# Nanobody variants against an RloB domain-containing protein

The target is an RloB domain-containing protein from Pseudomonadota, possibly just one domain of the full chain. The site spans two helical stretches and nearby loops, mixing hydrophobic and charged side chains. All structures and binding outcomes here come from computation, not measurement.

Target sequence: MDLKNRKTNTKNTKKKILIVCEGARTEPSYFKSFRVHQDCEIVGAGSNTVSVVTHAMKMMKKESYREVWCVFDRDSFPKTRVKTALQLAAQNNIKIAFSNESFELWYVLHFQYLDTQITRADYCQKLNNLLGQKYEKNDVSMYKKLLENQRIAIANAKKLEGKVVPVGACNVDSYPYTTVYKLVERLNKIASTQ

Starting nanobody (VHH): DVQLVESGGGLVQPGGSLRLSCAASGFTFSDFFMGWFRQAPGKEREFIGGITPGDGDAYYAVSVKGRFTISRDNSKNTLYLQMNSLRPEDTAVYYCAAIPSRPDDPLGDLDYWGQGTLVTVSS

Numbering runs sequentially along each chain, without an antibody scheme. At the start, the binder's CDR3 meets target Arg81 through Ile99 and Asp111, while Phe33 in CDR1 and Tyr59 in CDR2 lie against the helix bearing target Val50, Thr54 and Met57. Framework residues cover the other helix, from target Thr80 to Leu88. Each variant is compared with the parent sequence, meaning the best design so far, and every change is in the binder.

## Ser101Asp

Ser101Asp in CDR3 leaves predicted binding about the same. The serine only grazes target Ser47 and Ser51, whereas the aspartate rests against Ser51 and hydrogen bonds to it. The cost of stripping water from a carboxylate may cancel the benefit of that bond. The parent sequence keeps serine.

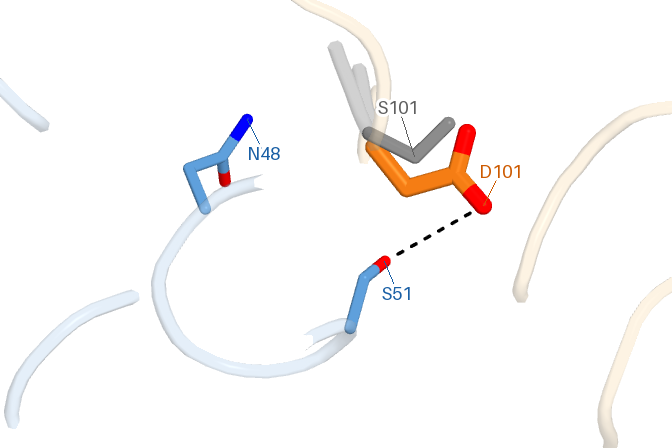
Ser101Asp beside target Asn48 and Ser51, with the old side chain gray, the new one orange and target residues blue. Dashes in these pictures mark polar contacts in a single prediction; the text goes by what most predictions agree on, which may be fewer bonds.

## Tyr59Phe/Pro100Thr

Together, Tyr59Phe and Pro100Thr give a large predicted loss. In the parent sequence, Tyr59 leans on target Met57, and Pro100 in CDR3 brushes target Asn48 and Arg81. The variant cannot be placed reliably, so its contacts are unknown. Losing the tyrosine hydroxyl or the proline's backbone restraint could matter, but this pair does not separate them.

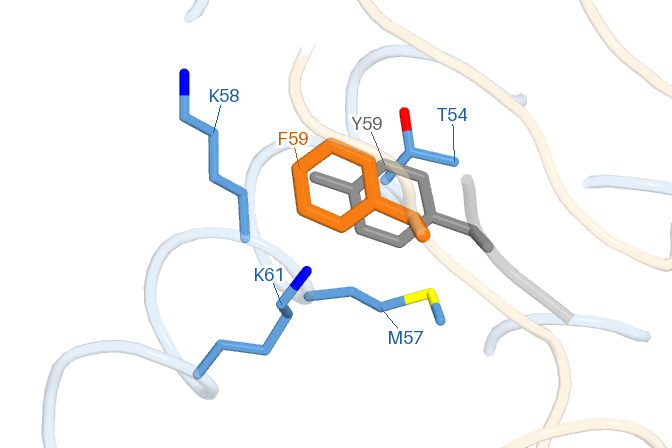
Tyr59Phe with target Thr54, Met57, Lys58 and Lys61.

## Tyr59Phe/Ser101Pro

Tyr59Phe/Ser101Pro is expected neither to help nor to hurt, and is not kept. The ring at 59 moves from target Met57 to Leu88, while Pro101 stays as peripheral as the serine. Binder Pro103 gains contact with target Asn48, and binder Phe37 leaves target Thr84. Since phenylalanine is tolerated here, Pro100Thr is the likelier cause of the previous loss, though it is never tested alone.

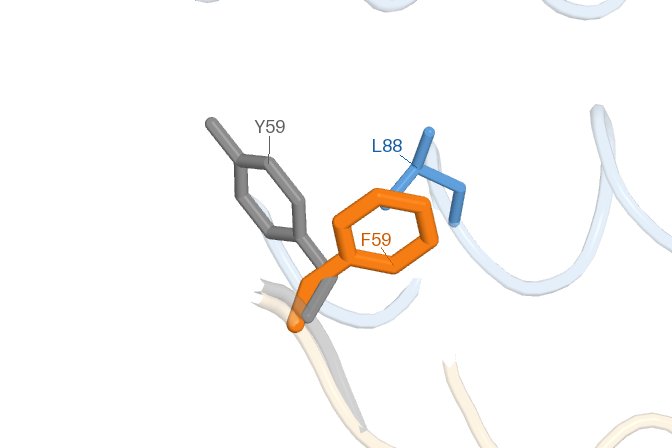
Tyr59Phe near target Leu88, with the old binder laid onto the new pose.

## Gly108Gln/Leu110Ile

Predicted binding is much stronger with Gly108Gln/Leu110Ile in CDR3, and this variant becomes the parent sequence. Gly108 hardly reaches target Arg81, but Gln108 lies against target Phe77 and makes a backbone hydrogen bond to Arg81. Ile110, like the leucine, only skims target Pro78 and Arg81. Binder Asp109 also gains a hydrogen bond to target Ser76, while binder Phe33 and Phe37 lose contact with target Thr54 and Thr84, respectively.

Glutamine offers methylene groups that can sit against an aromatic ring, and it has a less flexible backbone than glycine. That suggests a better-seated loop, although the gain belongs to the pair.

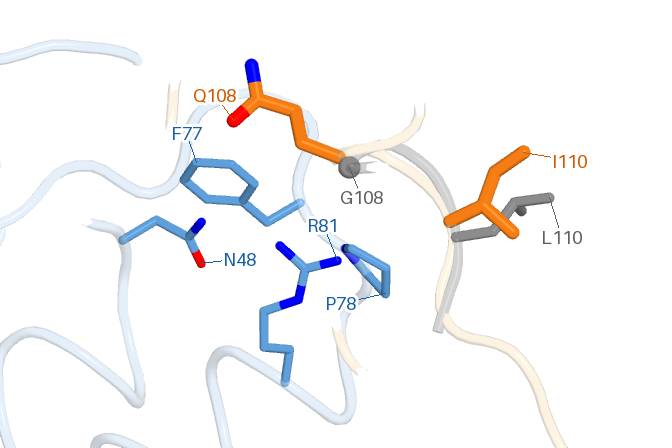
Gly108Gln/Leu110Ile with target Asn48, Phe77, Pro78 and Arg81.

## Ser101Asn/Asp109Glu

Ser101Asn/Asp109Glu is predicted to destabilize the complex severely. Asn101 turns a faint contact with target Ser51 into a hydrogen bond, and Glu109 keeps the aspartate's bond to target Ser76. Binder Phe47 does lose contact with target Gln87, but these differences do not explain so large a drop. Neither change is carried forward.

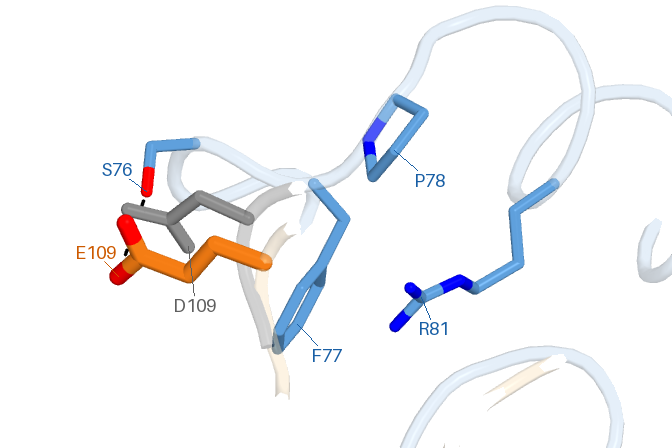
Asp109Glu with target Ser76, Phe77, Pro78 and Arg81.

## Asp57Ile

With Asp57Ile in CDR2, the nanobody is far less likely to bind, by the model. Asp57 forms a salt bridge with target Lys58, and the isoleucine variant has no dependable bound arrangement. A hydrophobic side chain cannot pair with lysine's charge, so the missing attraction is a plausible cause. Asp57 stays.

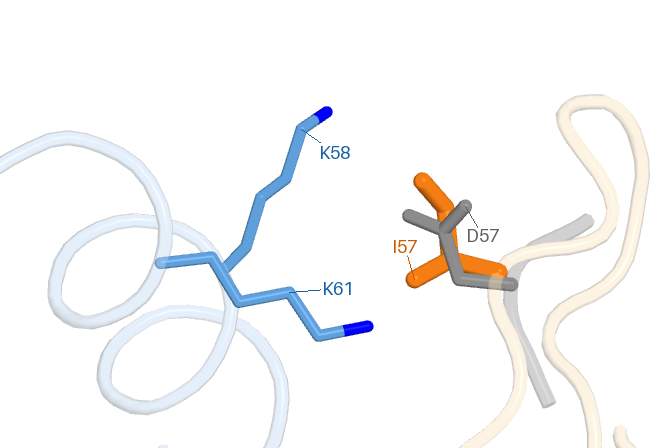
Asp57Ile beside target Lys58 and Lys61.

## Ile99Val

Ile99Val is expected to hurt a great deal. Both side chains sit against target Arg81, so the contacts offer no clear explanation. Valine is one carbon smaller and may cover the arginine's aliphatic stem less snugly. The parent sequence retains isoleucine.

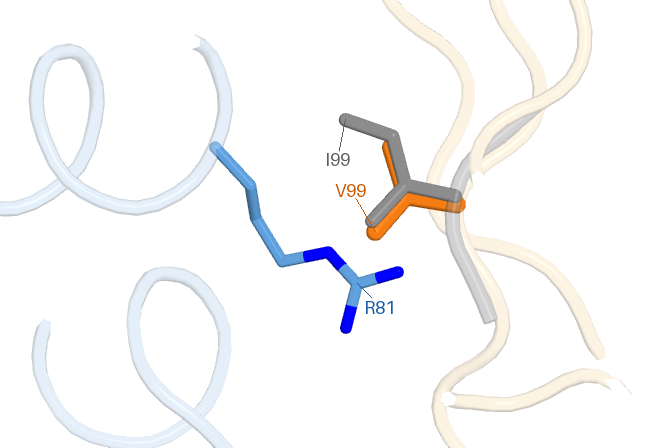
Ile99Val beside target Arg81.

## Pro103Lys/Asp109Arg

Pro103Lys/Asp109Arg brings a predicted gain, and both CDR3 changes enter the parent sequence. Pro103 rests on target Gly46 and Ser47, whereas Lys103 finds no consistent partner in this variant. Arg109 preserves the hydrogen bond to target Ser76, adds a salt bridge with Asp75 and lies against Phe77. Binder Tyr60 also gains a backbone hydrogen bond to target Gln91.

A long, positive side chain suits a loop offering both a carboxylate and an aromatic ring. Arg109 is therefore the more obvious explanation, but neither change is tested alone.

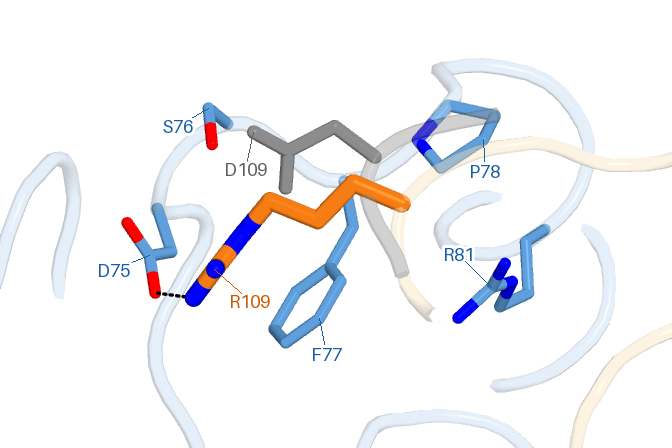
Asp109Arg with target Asp75, Ser76, Phe77, Pro78 and Arg81.

## Ser101Val

Ser101Val is predicted to stabilize the complex and is carried forward. Valine settles against target Ser51, which the serine only brushes. Aspartate and asparagine both hydrogen bond to that residue in earlier variants without a predicted gain, although asparagine comes with a second change. A compact, branched, nonpolar group may fill this space without the cost of burying polar atoms.

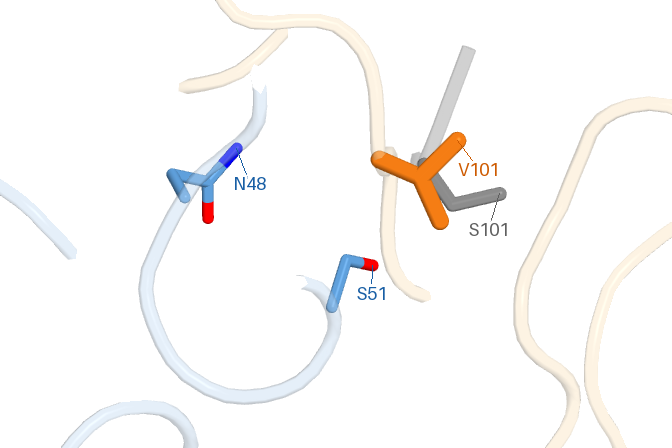
Ser101Val beside target Asn48 and Ser51.

## Asp111Tyr

Predicted binding is far weaker with Asp111Tyr, which is rejected. Asp111 fits against target Pro78 and Arg81 and forms a salt bridge with the arginine. With tyrosine, the binder's placement becomes uncertain. Lost charge, added bulk or both could be responsible.

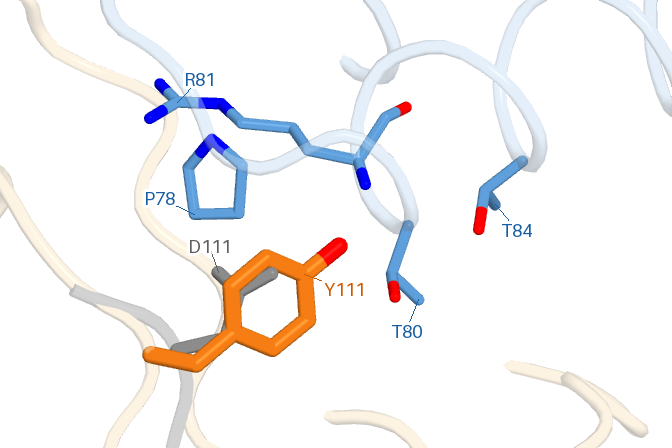
Asp111Tyr with target Pro78, Thr80, Arg81 and Thr84.

## Pro100Gly/Arg109Asn

A large predicted loss follows Pro100Gly/Arg109Asn, so the parent sequence stands. Gly100 makes a backbone hydrogen bond to target Arg81, which the proline scarcely contacts. Asn109 also touches and hydrogen bonds to Arg81, but Arg109's links to target Asp75 and Phe77 are gone. So are the backbone hydrogen bonds from binder Val62 to target Gln91 and from binder Lys103 to target Gly46, both present in the current parent sequence. Binder Asp111 also loses its close fit against Arg81.

A looser loop and the missing Asp75 salt bridge could each outweigh the new bonds.

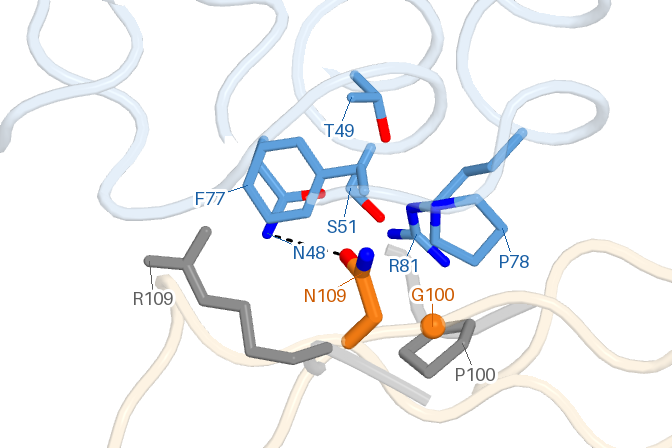
Pro100Gly/Arg109Asn with target Asn48, Thr49, Ser51, Phe77, Pro78 and Arg81, the old binder laid onto the new pose.

## Tyr59Gln

Tyr59Gln is expected to hurt and is not adopted. Tyrosine lies across target Thr54 and Met57, while glutamine contacts Met57 and Leu88 and hydrogen bonds to Asn92. Binder Phe33 and Val101 gain contacts, but binder Val62 loses its hold on target Gln91. Given the earlier tolerance of phenylalanine, the aromatic ring may matter more here than a polar tip.

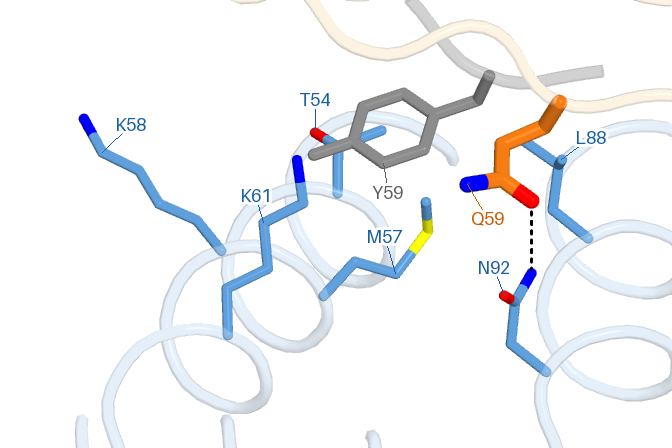
Tyr59Gln with target Thr54, Met57, Lys58, Lys61, Leu88 and Asn92.

## Asp111Ser

By the model, Asp111Ser makes the nanobody much less likely to bind. Serine loses the salt bridge to target Arg81 and keeps only glancing contact with it and Pro78. The backbone hydrogen bonds from binder Tyr60 and Val62 to target Gln91 also disappear. Since small and large neutral replacements both fare badly, the negative charge is probably what counts, and Asp111 stays.

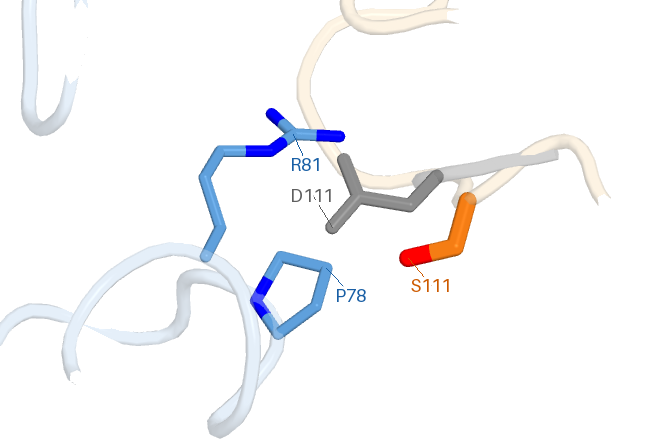
Asp111Ser beside target Pro78 and Arg81.

## Thr52Ser

Thr52Ser in CDR2 makes little difference to predicted binding. Threonine rests against target Thr54, which serine hardly reaches, and the backbone bond between binder Lys103 and target Gly46 is lost. Neither contact seems essential. The parent sequence keeps threonine.

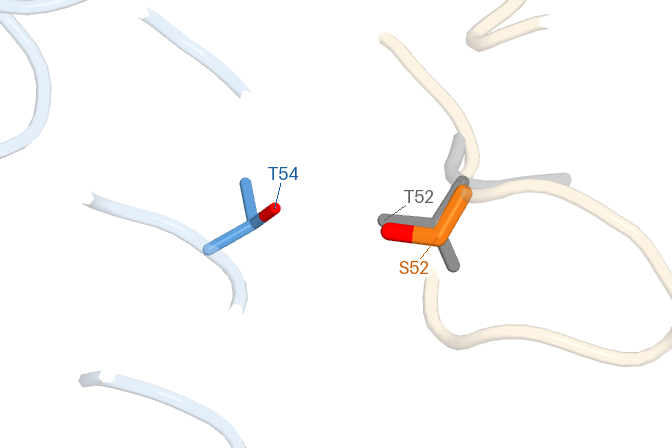
Thr52Ser beside target Thr54.

## Ile99Asp

Ile99Asp is predicted to destabilize the complex greatly and is discarded. Aspartate remains against target Arg81, adding a salt bridge to it and a hydrogen bond to target Asn48. Other contacts appear too, including a salt bridge from binder Lys103 to target Glu22. However, binder Phe37 and Val101 come away from target Thr80 and Ser51, and Lys103 loses its backbone bond to target Gly46.

The contacts alone do not account for the drop. Taken with the valine result, it suggests that this position needs isoleucine's nonpolar bulk, for which an extra charge pair is no substitute.

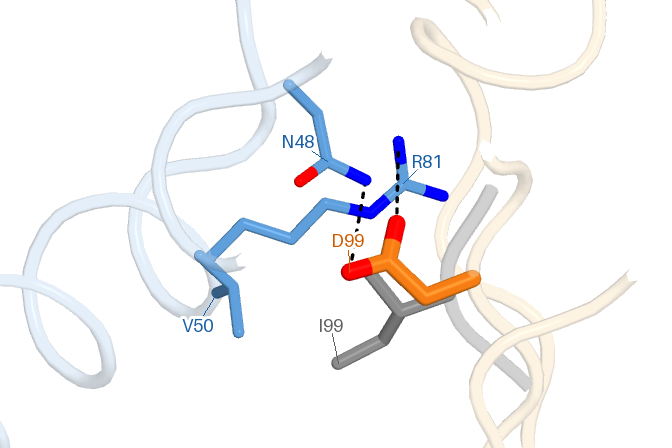
Ile99Asp with target Asn48, Val50 and Arg81.

## Pro100Asp

Predicted binding is weaker with Pro100Asp, so proline stays. A backbone hydrogen bond to target Arg81 replaces the proline's light contacts, and binder Asp57, Tyr59 and Val101 gain polar interactions. In exchange, binder Phe47 leaves target Leu88, and binder Tyr60 and Lys103 lose their backbone bonds to the target. Every variant lacking Pro100 shows a predicted loss, which suggests that it shapes CDR3, though only this one isolates the position.

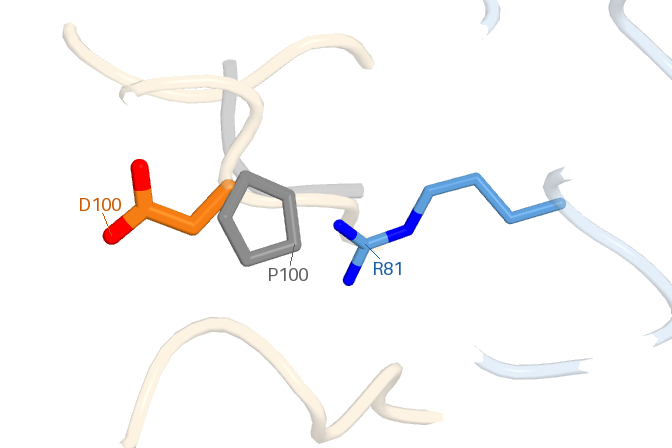
Pro100Asp beside target Arg81.

## The best design and what the predictions favor

The best design is Ser101Val/Pro103Lys/Gly108Gln/Asp109Arg/Leu110Ile. Its predicted binding is far stronger than that of the starting nanobody, and its interface is modelled with confidence.

Final sequence: DVQLVESGGGLVQPGGSLRLSCAASGFTFSDFFMGWFRQAPGKEREFIGGITPGDGDAYYAVSVKGRFTISRDNSKNTLYLQMNSLRPEDTAVYYCAAIPVRKDDPLQRIDYWGQGTLVTVSS

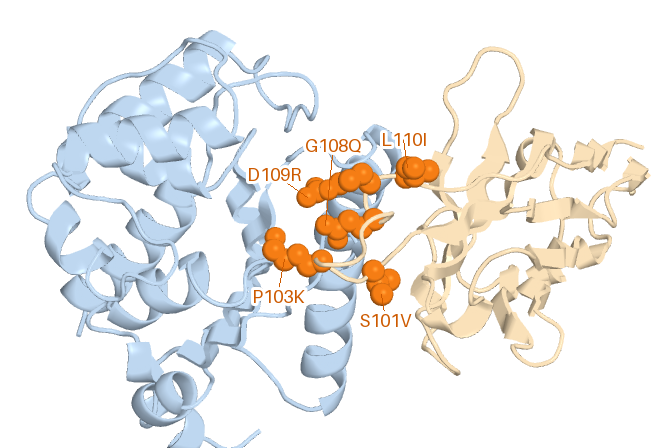
The whole final complex, with the target pale blue, the binder pale orange and side chains that differ from the start as orange spheres.

The predictions favor a CDR3 that surrounds target Arg81, with isoleucine at binder position 99 and a negative aspartate at 111. They also favor long side chains reaching target Phe77: Gln108, which hydrogen bonds to target Asn48 as well, and Arg109, which pairs with target Asp75. The evidence for those two comes from paired changes. Proline is preferred at 100, probably for loop shape, and valine at 101 against target Ser51.

Along the helices, the preference is for an acidic residue at binder position 57, paired with target Lys61 in the final model, and an aromatic ring at 59. Position 52 accepts threonine or serine. The framework contributes too, though no variant tests it: Phe37 and Trp113 meet target Thr80, Glu44 pairs with target Lys83, Phe47 covers target Thr84, Gln87 and Leu88, and Tyr60 and Val62 hold target Gln91.

The predictions argue against removing the charge at 57 or 111, shrinking or charging Ile99, replacing Pro100, or giving up the ring at 59. Several variants gain hydrogen bonds or salt bridges and still show a predicted loss, so a new polar contact is worth weighing against whatever it displaces.